# Substitutions in a nanobody against a Flexivirga DUF1232 domain-containing protein

Target sequence: MGDAIEGIGLARLLASASFRRSREVAAQLAGDAAGLRQLLADVERKVFAVGSLTSSPRGVHVDIAGAMVEAHLEELTEPGLTAERRAVLTSDPRPRVVIAALHYLVTERDVVPDWLPTGHLDDLLVLQWASDVARGDLPLV

Starting nanobody (both chains are numbered sequentially): QVQLQESGGGLVQAGGSLRLSCAASGSDFSRDPMGWYRQAPGKQREFVAISVGGLRRTAGSVKGRFTISRDNAKNTVYLQMNSLEPEDTAVYYCNVLRGNTLYWGQGTQVTVSA

The two are predicted to dock like this:
Amino acid sequence: MGDAIEGIGLARLLASASFRRSREVAAQLAGDAAGLRQLLADVERKVFAVGSLTSSPRGVHVDIAGAMVEAHLEELTEPGLTAERRAVLTSDPRPRVVIAALHYLVTERDVVPDWLPTGHLDDLLVLQWASDVARGDLPLV
Amino acid sequence: QVQLQESGGGLVQAGGSLRLSCAASGSDFSRDPMGWYRQAPGKQREFVAISVGGLRRTAGSVKGRFTISRDNAKNTVYLQMNSLEPEDTAVYYCNVLRGNTLYWGQGTQVTVSA
């Protein structure tokens, strides 16, 4: 896949009904420590089941996104967390986009069939975008 | 061009410990994700641990036993492996993501005997 084709595909993926649902779920999960632990467990199961995710050059973005969610989870569960701090953490769009991208990965709503060599390309492109945004490398839109 | 040099692998008895090191050549990598992955014979490569700035994540299968740490002054990432078990036997690879390019080391063998 060329970069121009991937760029067009990414815009369609981000506008898709599947990704919009993942953003809606992420808004609910952003303050839900138990739900986030389950999400991370589901990600590990998906990666184990689909070995091509770890062998892809873009597969590292799954692990980057996981680290960002782990950090968010640690803040949510910090002893003495105030209601004001919780509201700030829960409304932060950067963890939300990463959570959405991971949710998108673990759902079976793919644009490209899994049996093709690029079967998870859409998941990985979304994850690469989300991790770049959350790290401040790309603007949040 | 980034080159990664891994060290610290070897043969160890079950219950033992090893510390892997991975030095990255070049300029400052403090903001670049660096991680450890492993591949056992006949298995797919799997995630072990990653360091992203001050953030860290460790795979569930080794959580509590393995710890990733980073020395930004030396452009080096470490993997402390405690309570080693035979199923930890694998070639361990480090990597770094700089820009959109993922660079891999050549790997270091870890063998855990029963």
């Amino acid at each position: 896949m060329g970069d121009a084709i991937e760029g067009i595909g990414l815009a369609r993926l981000l506008a898709s009904a599947s990704f919009r649902r993942s953003r809606e779920v992420a808004a609910q999960l952003a303050g839900d420590a138990a739900g986030l632990r389950q999400l991370l467990a589901d990600v590990e199961r998906k990666v184990f089941a689909v070995g091509s995710l770890t062998s892809s050059p873009r597969g590292v973005h799954v692990d980057i996104a996981g680290a960002m969610v782990e950090a968010h989870l640690e803040e949510l569960t910090e002893p003495g967390l105030t209601a004001e701090r919780r509201a700030v953490l829960t409304s932060d769009p950067r963890p939300r986009v990463v959570i959405a991208a991971l949710h998108y990965l673990v759902t079976e709503r793919d644009v490209v069939p899994d049996w093709l060599p690029t079967g998870h390309l859409d998941d990985l492109l979304v994850l690469q975008w989300a991790s770049d945004v959350a790290r401040g490398d790309l603007p949040l839109v | 061009q980034v080159q990664l040099q891994e060290s610290g692998g070897g043969l160890v008895q079950a219950g033992g410990s090893l510390r892997l090191s991975c030095a990255a050549s070049g300029s400052d990598f403090s903001r670049d994700p660096m991680g450890w992955y492993r591949q056992a014979p006949g298995k797919q490569r799997e995630f072990v641990a990653i360091s992203v700035g001050g953030l860290r994540r460790t795979a569930g299968s080794v959580k509590g036993r393995f710890t990733i740490s980073r020395d930004n002054a030396k452009n080096t990432v470490y993997l402390q492996m405690n309570s080693l078990e035979p199923e930890d036997t694998a070639v361990y690879y480090c990597n770094v993501l700089r820009g959109n390019t993922l660079y891999w080391g050549q790997g270091t063998q870890v063998t855990v005997s029963a």

Every structure and outcome here is a model's prediction, and no binding has been measured.

## I50->W

What does I50->W do in the nanobody's CDR2? This variant ranks far lower than the starting design, which remains the baseline. I50 rests against the target's helical residues D63 and I64, whereas with tryptophan the model finds no reliable binding arrangement. The large indole ring probably cannot fit where isoleucine does.

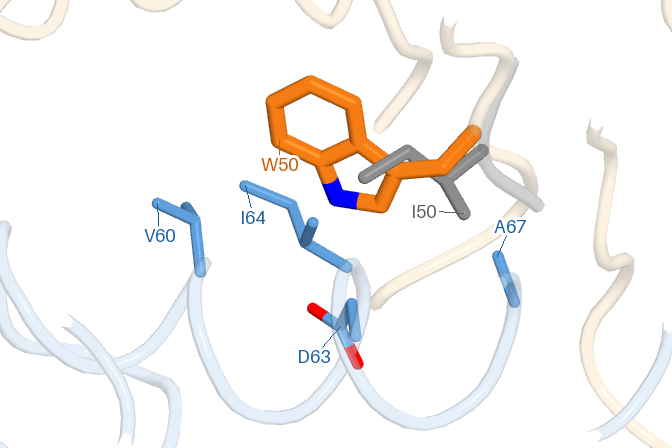
I50->W near target V60, D63, I64 and A67, with the old side chain in gray, the new one in orange and target residues in blue. Dashes in these pictures mark polar contacts in a single prediction; some don't hold up in repeat predictions, and the text doesn't count them.

## L97->G

How does L97->G in CDR3 fare? It is predicted to be harmful and is dropped. Leucine lies against target V60, while glycine, with no side chain, makes no lasting contact. Binder L55 also loses target A71. Binder R31 gains a backbone hydrogen bond to target R135 and a salt bridge with D137, but these apparently do not make up for the lost hydrophobic packing.

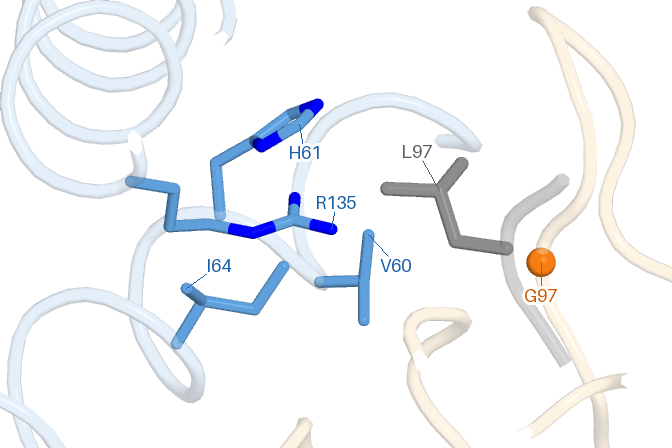
L97->G with target V60, H61, I64 and R135.

## L102->T

What follows from L102->T, further along CDR3? The variant ranks higher and becomes the baseline. Leucine sits against target V60, while the smaller, more polar threonine only grazes P57 and V60. Elsewhere, binder R57 gains a salt bridge with target E70. The lighter local contact does not explain the improvement, so a small shift in the overall fit may be responsible.

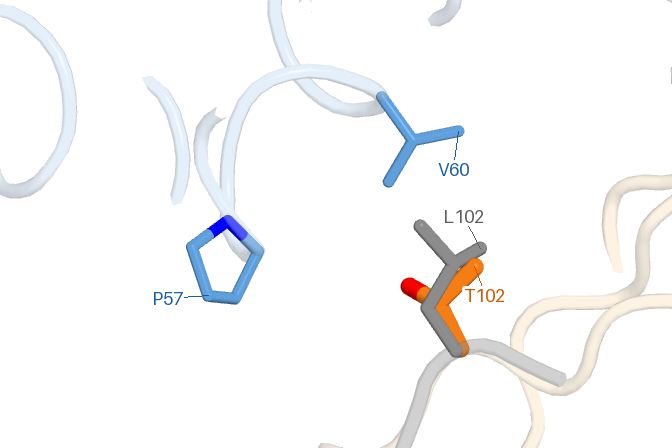
L102->T beside target P57 and V60.

## D32->A

Does D32->A in CDR1 change the picture? It is predicted to be neutral, and the baseline keeps D32. Aspartate only brushes target R135, and alanine has no consistent contact. Although aspartate and arginine carry opposite charges, this marginal pairing seems to contribute little.

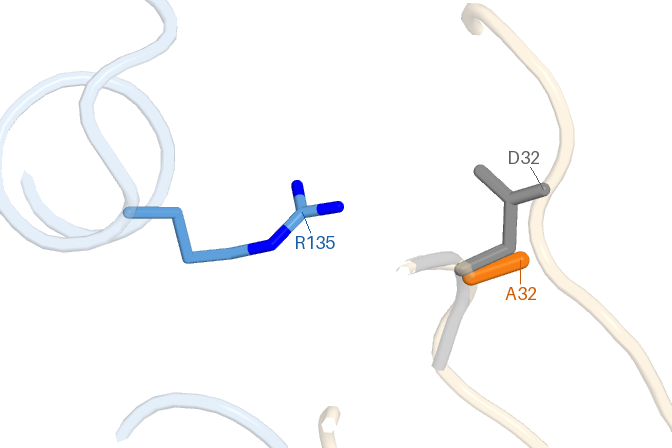
D32->A near target R135.

## T102->A

Where does T102->A leave the design? It ranks lower, so T102 stays. Threonine's light touch on target P57 and V60 disappears with alanine. This suggests that the position needs enough side chain to reach the target, even if the contact is modest.

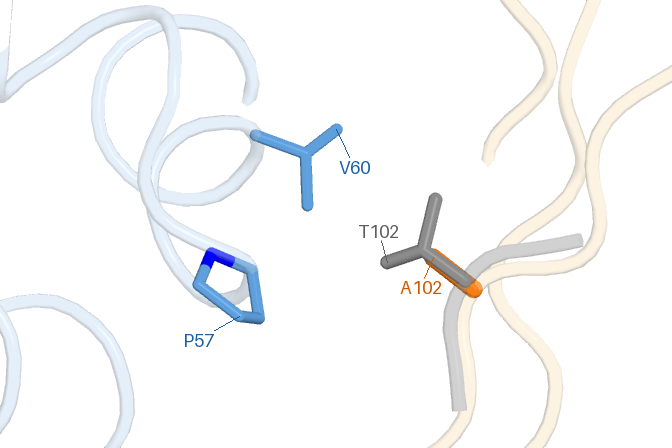
T102->A beside target P57 and V60.

## R31->Y, V52->H and R57->M

What happens when R31->Y in CDR1 joins V52->H and R57->M in CDR2? The combination is predicted to be very harmful and is discarded. In the baseline, R31 hydrogen-bonds to the backbone of target R135 and pairs with D137, and V52 contacts I64. Binder R57 forms salt bridges with target E44 and E70 while lying along G66 and A67.

The variant has no dependable modelled placement. Removing positive charges from beside acidic residues could explain this, as could putting polar histidine against I64, but the effects cannot be separated.

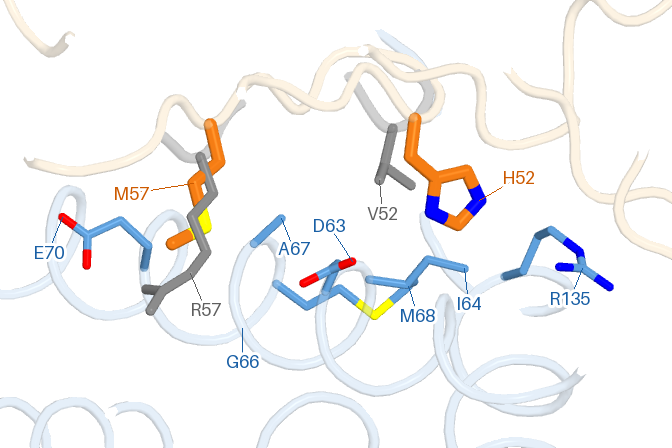
R57->M and V52->H with target D63, I64, G66, A67, M68, E70 and R135.

## R31->I, N95->W and T102->F

How do R31->I in CDR1 and N95->W and T102->F in CDR3 work together? They rank far lower, and none is kept. The model no longer settles on a convincing complex. Isoleucine cannot reproduce R31's side-chain bonds to target R135 and D137. Meanwhile, N95 and T102, which both skim target V60, become large aromatics that may crowd it. This variant alone cannot apportion the blame.

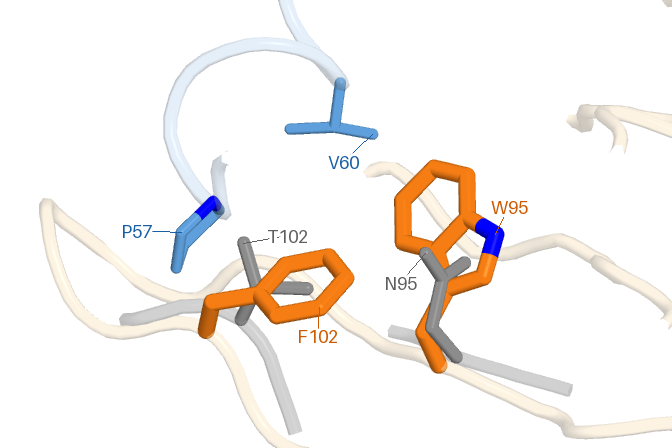
T102->F and N95->W near target P57 and V60.

## P33->W

What is the effect of P33->W in CDR1? The design ranks much lower, so proline stays. P33 nestles against target I64 and R135. Tryptophan keeps I64 and reaches A67 and M68, but gives up R135, and binder V52 loses its own contact with I64. The bulky ring seems to gain surface by displacing a neighbor.

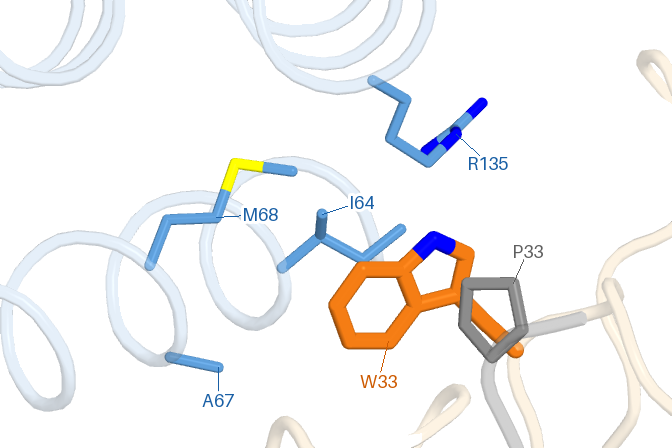
P33->W among target I64, A67, M68 and R135.

## R56->G, L97->R and N100->S

What comes of R56->G in CDR2 with L97->R and N100->S in CDR3? The set is predicted to be strongly harmful, leaving the baseline unchanged. Beforehand, R56 just reaches target A67 and E70, N100 just reaches Q128, and L97 leans on V60. Afterward, the model cannot place the nanobody with confidence. A charged arginine beside hydrophobic V60 is a plausible cause, though the other substitutions may contribute.

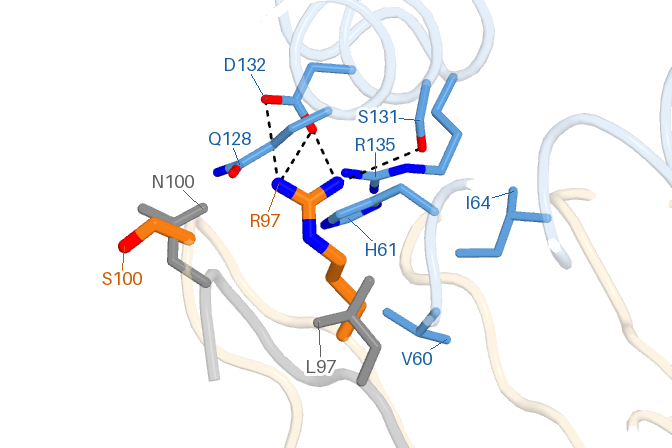
L97->R and N100->S with target V60, H61, I64, Q128, S131, D132 and R135.

## T102->F

How does T102->F behave by itself? It ranks far below the baseline and is set aside. Phenylalanine presses against target P57 and V60 more fully than threonine does, but binder L97 loses V60. The ring probably competes with L97 for that surface, and may have contributed to the earlier combination's result too.

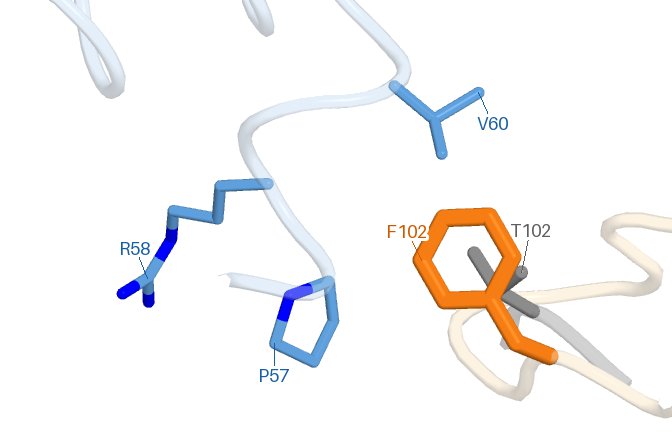
T102->F beside target P57, R58 and V60.

## V52->W, L97->T and N100->Y

What about V52->W in CDR2 alongside L97->T and N100->Y in CDR3? This variant ranks much lower and is not carried forward. W52 extends valine's contact with target I64 to M68 and R135. T97 retains V60 and adds I64, Y100 meets Q128 more fully, and binder framework residue Y37 picks up V60.

However, binder P33 loses target R135, and binder R57 loses its salt bridge with E70. The new contacts may come at the expense of the original fit, though no single substitution can be held responsible.

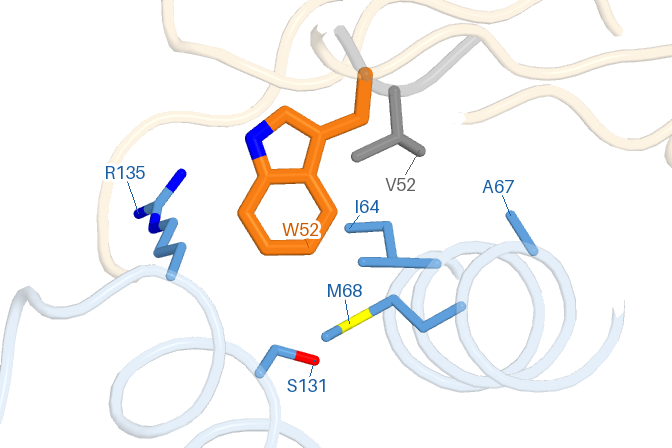
V52->W among target I64, A67, M68, S131 and R135.

## V52->I, L55->V and T102->G

How does the design respond to V52->I and L55->V in CDR2, plus T102->G in CDR3? Together they are predicted to be very harmful, and the baseline stands. I52 keeps valine's contact with target I64. Position 55 trades target M68 for A67 while retaining A71, and G102 loses the light contact with P57 and V60. That loss echoes T102->A, but these modest changes do not clearly explain so large a drop.

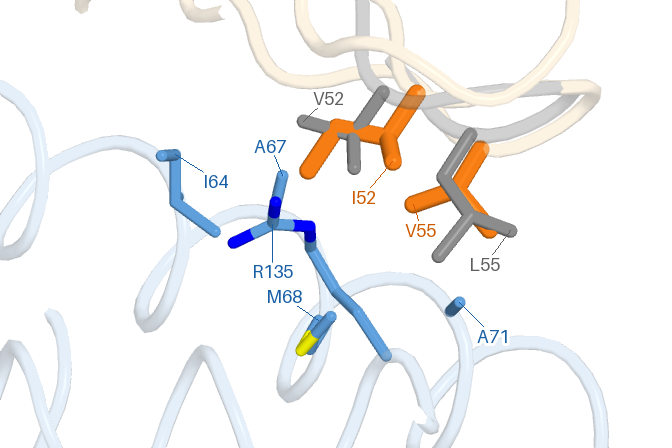
L55->V and V52->I with target I64, A67, M68, A71 and R135.

## L55->P, G99->N and T102->L

What results from L55->P in CDR2 with G99->N and T102->L in CDR3? The variant ranks higher, and all three substitutions enter the baseline. P55 lies against target A67 and A71, where leucine touched M68 and A71. Neither glycine nor asparagine at 99 holds a target contact, and the restored L102 rests on V60 again.

Proline may steady CDR2, and asparagine may limit CDR3's flexibility. Neither is tested alone, and contacts cannot settle the credit: V55 touches the same target residues as P55, while leucine at 102 previously ranks below threonine.

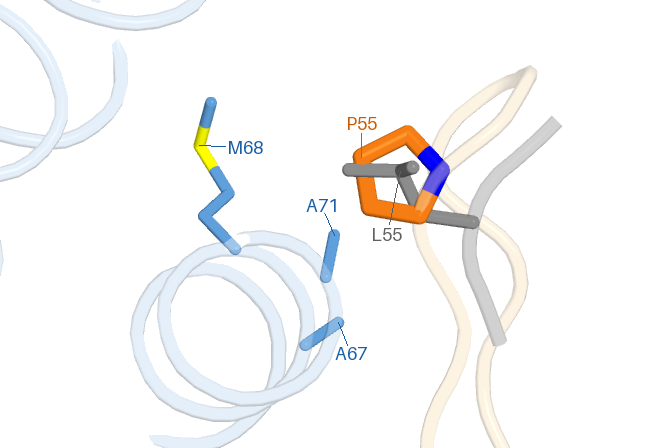
L55->P beside target A67, M68 and A71.

## R57->F

What does R57->F bring to CDR2? It is predicted to be harmful, so arginine is retained. Phenylalanine preserves the packing against target G66 and A67 and adds L40, but cannot form the salt bridge with E44. The charge pairing appears to be worth more here than extra hydrophobic surface.

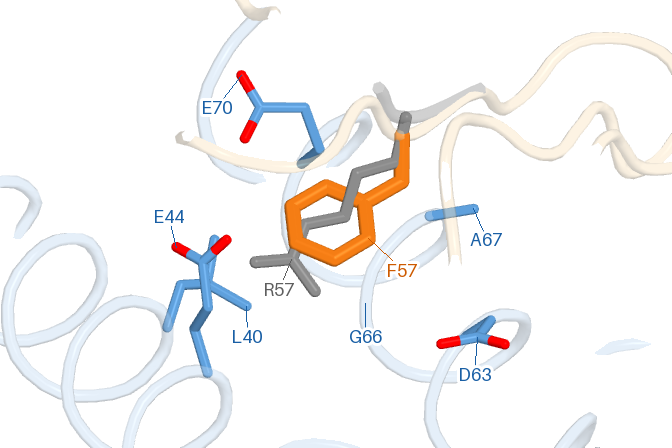
R57->F with target L40, E44, D63, G66, A67 and E70.

## P55->T

How does P55->T compare with the baseline? It ranks far lower, and proline stays. Threonine keeps target A71 but loses A67, and binder R31 loses its backbone hydrogen bond to target R135. A polar hydroxyl may suit this alanine-rich surface poorly, and removing proline's ring may loosen the loop.

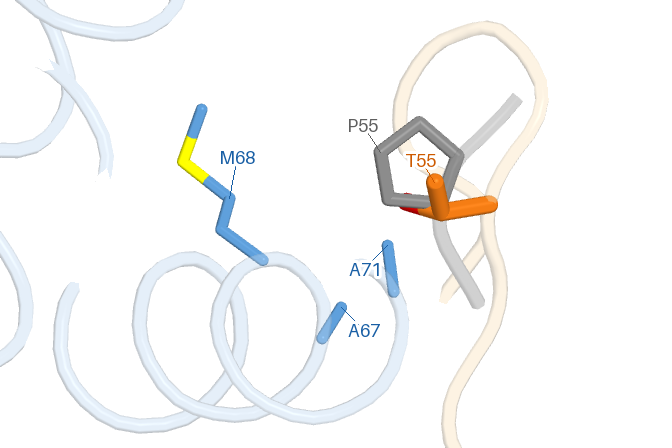
P55->T beside target A67, M68 and A71.

## The final design

The best design overall carries L55->P and G99->N, with position 102 back at its original leucine. It ranks higher than the start, and its interface is predicted with confidence.

Final sequence: QVQLQESGGGLVQAGGSLRLSCAASGSDFSRDPMGWYRQAPGKQREFVAISVGGPRRTAGSVKGRFTISRDNAKNTVYLQMNSLEPEDTAVYYCNVLRNNTLYWGQGTQVTVSA

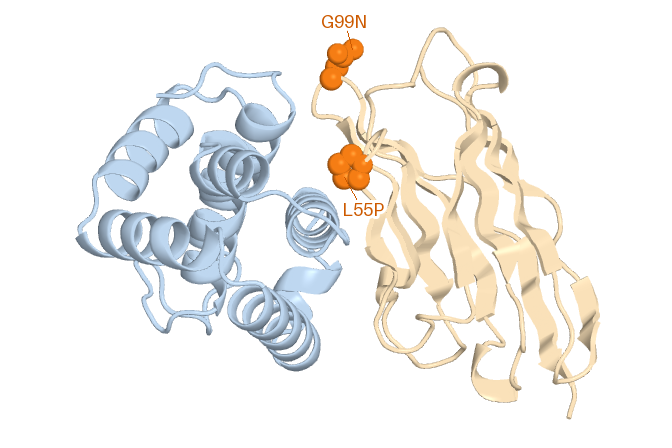
The final complex, with the target in pale blue, the binder in pale orange and side chains that differ from the start as orange spheres.

## What this target wants from a binder

The predictions favor compact, nonpolar side chains along the target's helical surface from V60 to A71. Binder P33, I50 and V52 gather around target I64, with P33 and V52 also meeting R135, while P55 covers A67 and A71. Near target V60, the model prefers leucine to glycine at binder position 97 and a medium-sized residue, threonine or leucine, at 102.

Polar contacts complete the modelled interface. Binder position 57 favors arginine, which pairs with target E44, and R31 hydrogen-bonds with target R135. In the framework, Y37 hydrogen-bonds to target D63, F47 lies against it, and G60's backbone bonds to E44, though these positions are untested.

The predictions argue against large aromatics at binder positions 33, 50 and 102, against trimming 97 to glycine or 102 to alanine, and against threonine at 55 or phenylalanine at 57. On this target, added contact tends to rank lower when it costs an existing interaction.